Researcher: The target is a bacterial MaoC family dehydratase: MATLWAKSVSFESVQVGDDLPILVKHESQASIDNYAKYASTAPKAGWSNLHTDKEYAAQGIFGGTVNMGVATVAYVAELLEKAFSIRDINAKGSTLKMRATEPFREGDTVTFTGQVTGKQVVDGTNLVECEITGVNQRSQTIARANASIVLST

The starting design is a 63-residue minibinder: MTVEEALEKYVKYFKENKEEIKIYEDEDGNPVFELEADSPAMKLIQLANHLFHKGRVPKYLLE

How does it sit?

Modeller: Structures and outcomes here all come from computation, with nothing measured in a lab. The binder's second strand pairs with the target strand running from Leu96 to Ala100. Its second helix lies against target helices, with binder Ile45 on target Val70, Val73 and Ala74. At the edges, binder Asp26 and Glu63 form salt bridges with target Arg99 and Arg87, respectively.

Researcher: What does Asn30→Pro + Pro31→Trp + Glu34→Gly do to the binder?

Modeller: Predicted affinity falls. Position 31 loses its backbone hydrogen bond to target Ala100, Pro30 leaves target Arg99 and Thr101, and Gly34 only grazes target Lys97. Proline and glycine both suit strands poorly, so the pairing may loosen.

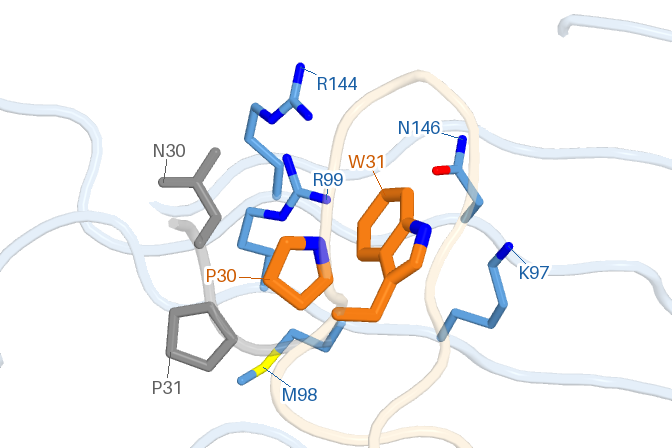
Pro31→Trp and Asn30→Pro near target Lys97, Met98 and Arg99, with the old binder overlaid on the new pose, old side chains gray, new ones orange and target residues blue. In every panel, a dashed line is a polar contact in that particular model; a bond that most other predictions lack is treated as absent in the text.

Researcher: And Pro31→Ile alone?

Modeller: Predicted affinity holds about level. Isoleucine keeps the backbone bond to target Ala100 and leans on target Leu50 instead of that alanine, apparently an even trade. The parent sequence stays.

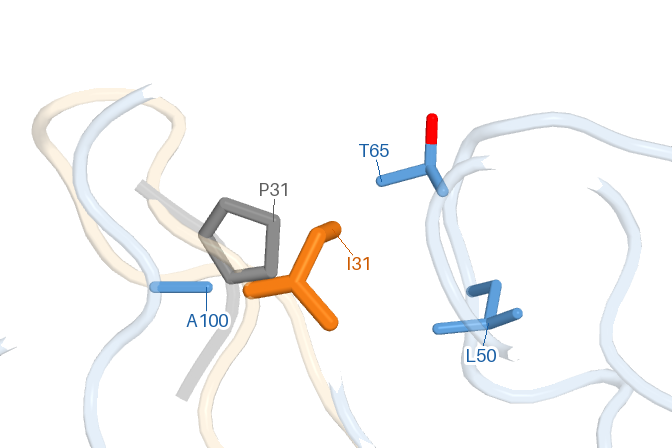
Pro31→Ile beside target Leu50, Thr65 and Ala100.

Researcher: What about Tyr24→Leu + Phe33→Glu + Glu63→Asp?

Modeller: This is expected to be a much weaker binder. Glu33 keeps the strand pairing but loses the ring's side-chain contacts with target Val73 and Met98, and a charge is probably costly on that hydrophobic patch. The shorter Asp63 also loses the salt bridge to target Arg87.

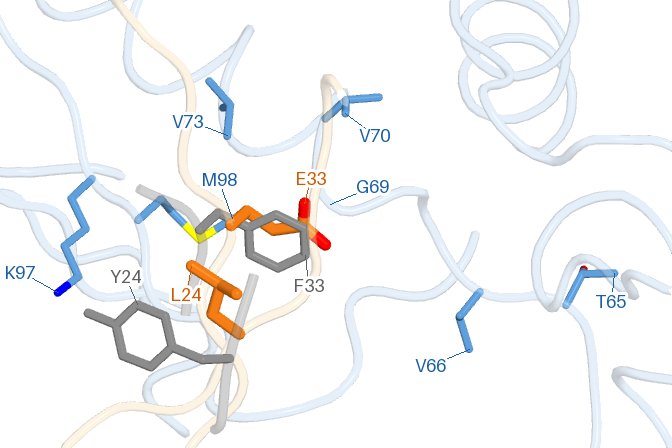
Phe33→Glu and Tyr24→Leu with target Gly69, Val73, Lys97 and Met98.

Researcher: How does Phe33→Tyr + Ala37→Leu + Tyr60→Glu fare?

Modeller: Predicted affinity rises, and this becomes the parent sequence. Tyr33 keeps the phenylalanine's contacts. Leu37 retains alanine's backbone bonds to target Asn90 and Ser94 while reaching target Ile89, Thr95 and Leu96, and Glu60 forms a salt bridge with target Arg87. Fuller hydrophobic packing and charge pairing could both contribute.

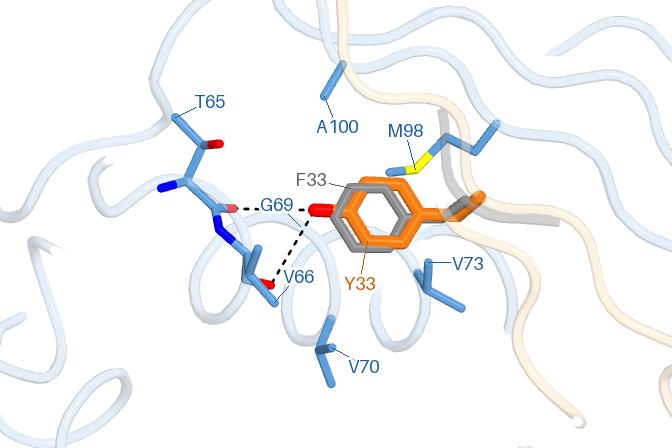
Phe33→Tyr among target Gly69, Val70, Val73 and Met98.

Researcher: Next is Val11→Ala + Ile23→Trp + Leu37→Trp.

Modeller: A weaker binder is expected. Trp37 reaches further, to target Ala77, Leu80 and Ile149, but gives up the backbone bond to target Asn90, perhaps because its bulk shifts the binder's loop. Ala11 also loses touch with target Thr41.

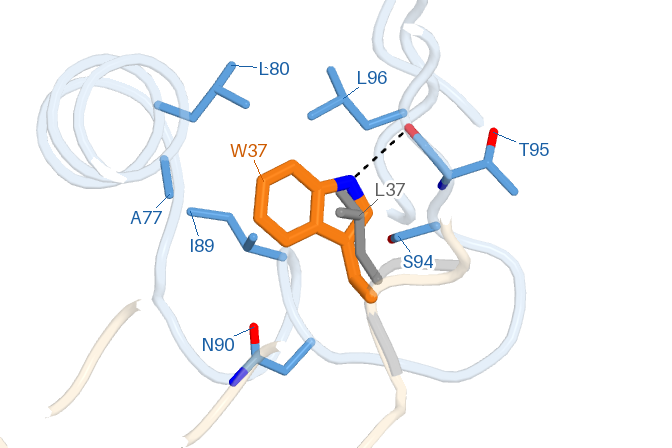
Leu37→Trp with target Ala77, Leu80, Ile89 and Asn90.

Researcher: What happens with Tyr24→Phe + Glu25→Arg + Asp26→His?

Modeller: Predicted affinity drops. His26 makes a hydrogen bond to target Arg99 in place of aspartate's salt bridge, although binder Asp28 picks one up. Removing acids and adding an arginine near that positive residue may be unfavorable.

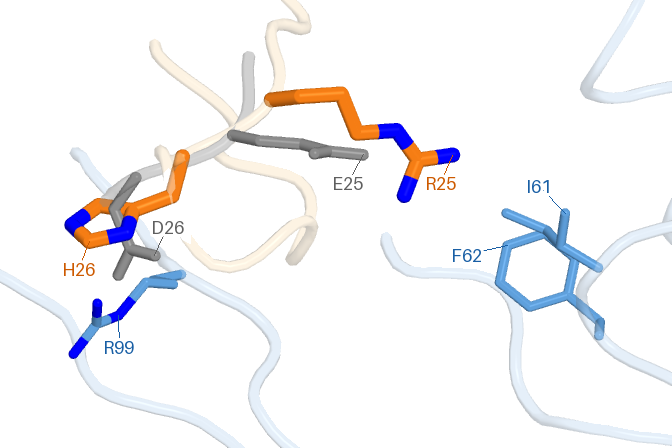
Asp26→His and Glu25→Arg near target Ile61, Phe62 and Arg99.

Researcher: And Glu25→Leu + Asp26→Asn + Leu37→Tyr?

Modeller: Predicted affinity falls steeply. Neutral Asn26 scarcely reaches target Arg99, and Tyr37, like tryptophan, touches more of the pocket while losing the backbone bond to target Asn90. The two losses may compound.

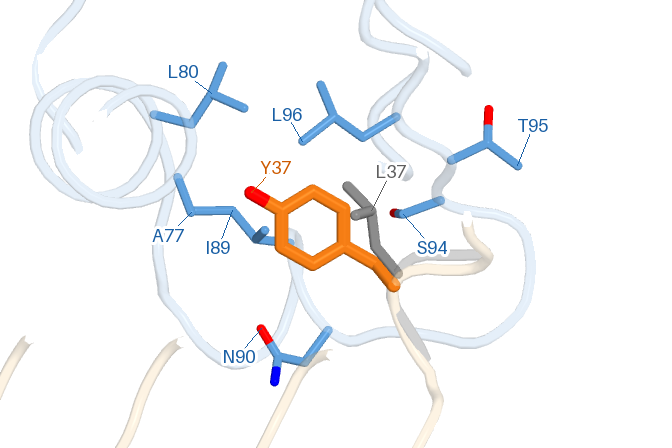
Leu37→Tyr with target Leu80, Ile89, Asn90 and Leu96.

Researcher: What of Glu34→Arg + Leu35→Ser + Leu61→Met?

Modeller: Predicted affinity hardly moves, so the parent sequence stands. Arg34 loses a salt bridge to target Lys97, and Ser35 loses side-chain contact with target Leu96 but keeps their backbone bond. Met61 still touches target Ile86. The backbone pairing may matter more than these side chains.

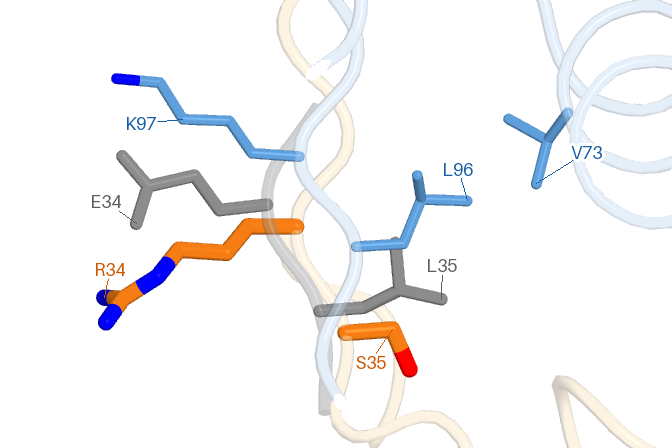
Leu35→Ser and Glu34→Arg beside target Val73, Leu96 and Lys97.

Researcher: How about Lys18→Pro + Asp26→Asn + Leu37→Ala?

Modeller: That is expected to be a weaker binder. Ala37 keeps its backbone bonds but withdraws from target Ile89, Thr95 and Leu96, and Asn26 again gives up the salt bridge to target Arg99. Proline could also disturb the binder's first helix.

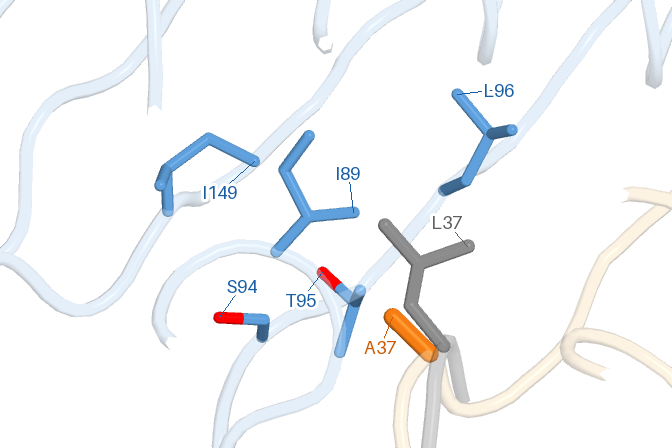
Leu37→Ala near target Ile89, Ser94, Thr95 and Leu96.

Researcher: What does Pro31→Ile + Ala48→Val + Arg56→Lys give?

Modeller: A stronger binder is expected, and all three substitutions carry forward. Their own contacts don't explain it: Ile31 still bonds to target Ala100, Val48 meets target Tyr35 and Tyr38 as alanine does, and Lys56 has no lasting partner. Elsewhere, binder Tyr24 and Glu25 now engage target His51, and Glu25 pairs with target Lys54. Since Ile31 alone is neutral, the gain presumably involves the other substitutions.

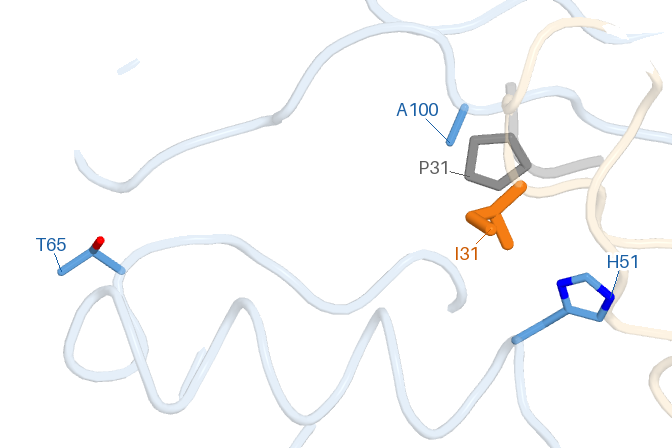
Pro31→Ile with target His51, Thr65 and Ala100.

Researcher: Then Leu7→Phe + Leu35→Lys + Gln46→Arg?

Modeller: Predicted affinity falls sharply. Arg46 turns glutamine's hydrogen bond with target Glu81 into a salt bridge, and Phe7 adds contact with target Thr41. However, Lys35 loses side-chain contact with target Leu96, and the links to target His51 and Lys97 weaken. Serine at 35 appears tolerable, so lysine's charge or either accompanying substitution may be responsible.

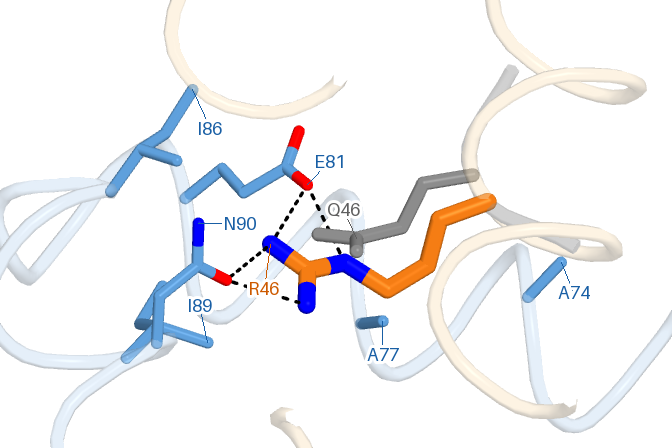
Gln46→Arg among target Ala77, Glu81 and Asn90.

Researcher: What about Ile23→Tyr + Asn30→Trp + Asn49→Phe?

Modeller: The prediction is for a weaker binder. Phe49 still lies against target Ala74 and Tyr75 but loses asparagine's hydrogen bonds to target Tyr35 and Glu78, suggesting that this spot prefers a polar group. Tyr23 trades target Thr41 and Thr52 for Val66, and Trp30 adds contact with target Arg99.

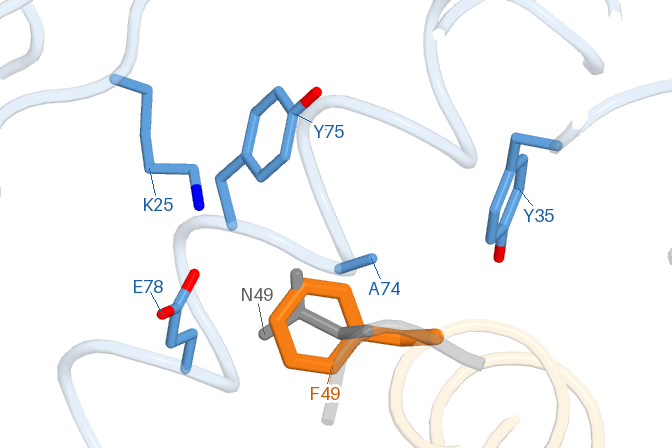
Asn49→Phe with target Tyr35, Ala74, Tyr75 and Glu78.

Researcher: And Ile21→Lys + Asp26→Asn + Glu60→Tyr?

Modeller: Predicted affinity declines. Tyr60 regains contact with target Asn90, but Asn26 cannot keep the salt bridge to target Arg99, and Lys21 has no stable partner. The lost bridge is a recurring suspect, though it always comes with other changes.

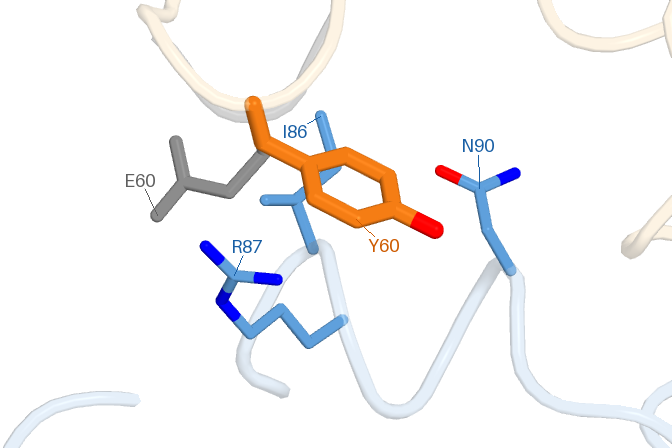
Glu60→Tyr beside target Ile86, Arg87 and Asn90.

Researcher: How does Glu36→Trp + Asp38→Pro + Phe52→Tyr do?

Modeller: It is expected to be a weaker binder. Tyr52 leaves target Ala30 and Ser31 and hydrogen bonds with target Tyr38. Trp36 rests on target Thr95, and Pro38 stays against target Lys92. The new contacts may not offset the binder's first strand losing links to target His51 and Lys54.

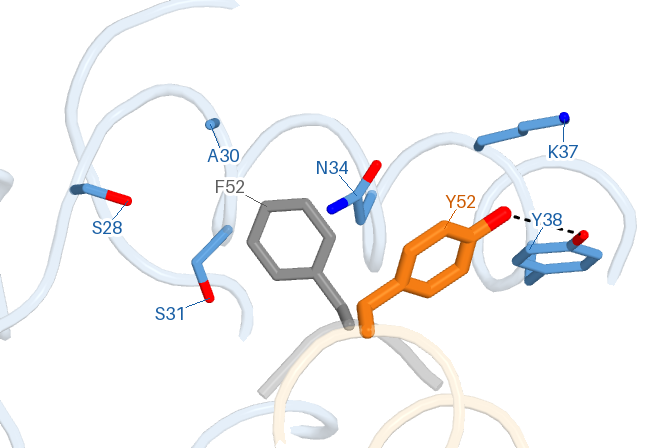
Phe52→Tyr with target Ala30, Ser31, Asn34 and Tyr38.

Researcher: What follows from Leu7→Phe + Glu25→Val + Leu37→Ile?

Modeller: Predicted affinity falls a long way. Val25 loses the backbone bond to target His51 and the salt bridge to target Lys54. Phe7 and Ile37 keep their predecessors' partners, so the contacts point to position 25, but they may miss a poor fit of either of those side chains.

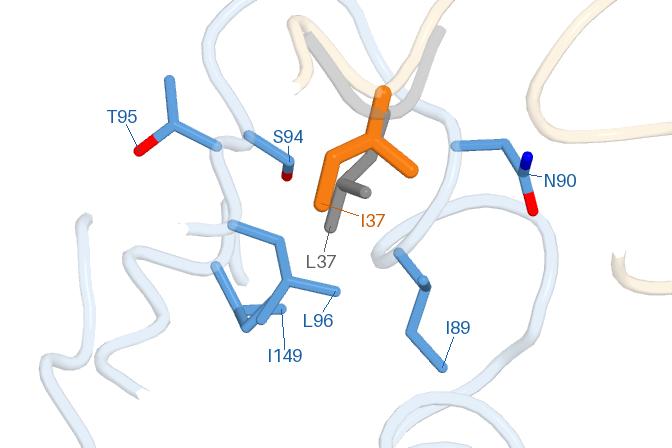
Leu37→Ile with target Ile89, Asn90, Ser94 and Leu96.

Researcher: And Glu25→Asn + Asp26→His + Leu37→Phe?

Modeller: A weaker binder is predicted. The salt bridges from positions 25 and 26 to target Lys54 and Arg99 go, though binder Asp28 takes up the latter. Phe37 reaches target Leu80 and Ile149 but, like the other aromatics there, loses the backbone bond to target Asn90.

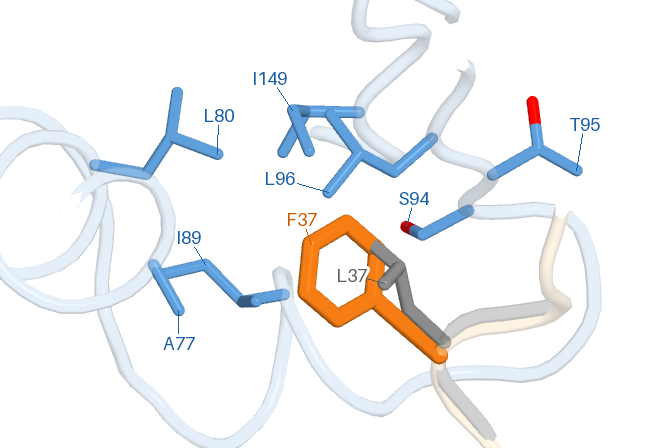
Leu37→Phe among target Leu80, Ile89, Leu96 and Ile149.

Researcher: What does Met42→Gly do by itself?

Modeller: It lowers predicted affinity. Methionine rests on target Val73, whereas glycine makes no lasting contact, and binder Leu37 loses its bond to target Asn90. Glycine probably leaves a gap and may loosen the binder's second helix.

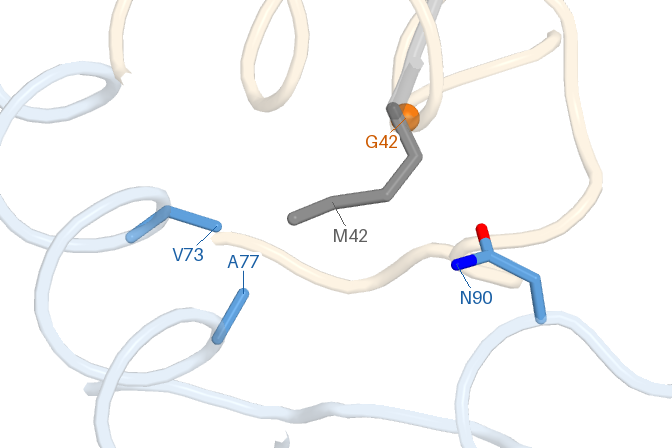
Met42→Gly near target Val73, Ala77 and Asn90.

Researcher: And His53→Met?

Modeller: Predicted affinity rises, so the substitution is kept. Histidine hydrogen bonds to target Ser31 and Tyr75 and touches target Lys25. Methionine simply nestles against Ser31 and Tyr75, while binder Asn49 gains a hydrogen bond to Lys25. A flexible nonpolar chain may fit better here and free that lysine for a new partner.

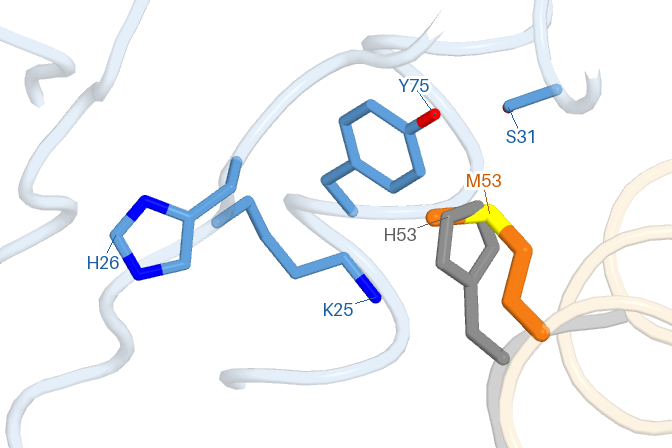
His53→Met with target Lys25, His26, Ser31 and Tyr75.

Researcher: Which design is best overall?

Modeller: The one from that step, expected to be a much stronger binder than the start, with a confidently modelled interface. It carries Pro31→Ile + Phe33→Tyr + Ala37→Leu + Ala48→Val + His53→Met + Arg56→Lys + Tyr60→Glu.

Its sequence is: MTVEEALEKYVKYFKENKEEIKIYEDEDGNIVYELELDSPAMKLIQLVNHLFMKGKVPKELLE

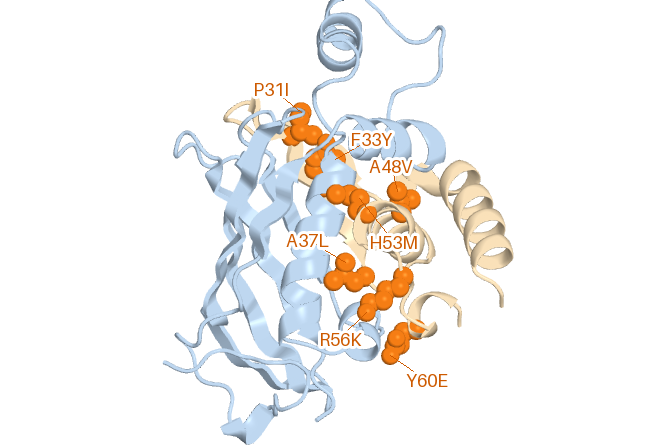
The whole final complex, with the target pale blue, the binder pale orange and side chains that differ from the start as orange spheres.

Researcher: So what does this target want from a binder?

Modeller: The predictions favor a strand whose backbone pairs with target Leu96, Met98 and Ala100, with an aromatic at binder position 33 over target Val73 and Met98. They favor leucine at binder 37, reaching target Ile89 and Leu96 while keeping the bond to Asn90. The single substitutions give the clearest evidence, supporting methionine at binder 42 against target Val73 and at binder 53 against target Tyr75.

Around that core, they favor polar Gln46 and Asn49 on the binder, facing target Glu81 and Glu78, and acids at binder 25, 26, 60 and 63, near the target's lysines and arginines.

They disfavor glycine at binder 42, a charge at 33, proline or glycine introduced into the pairing strand, aromatics at 37 and removal of the edge acids. Apart from the glycine at 42, those warnings rest on combined substitutions, so each is an inference.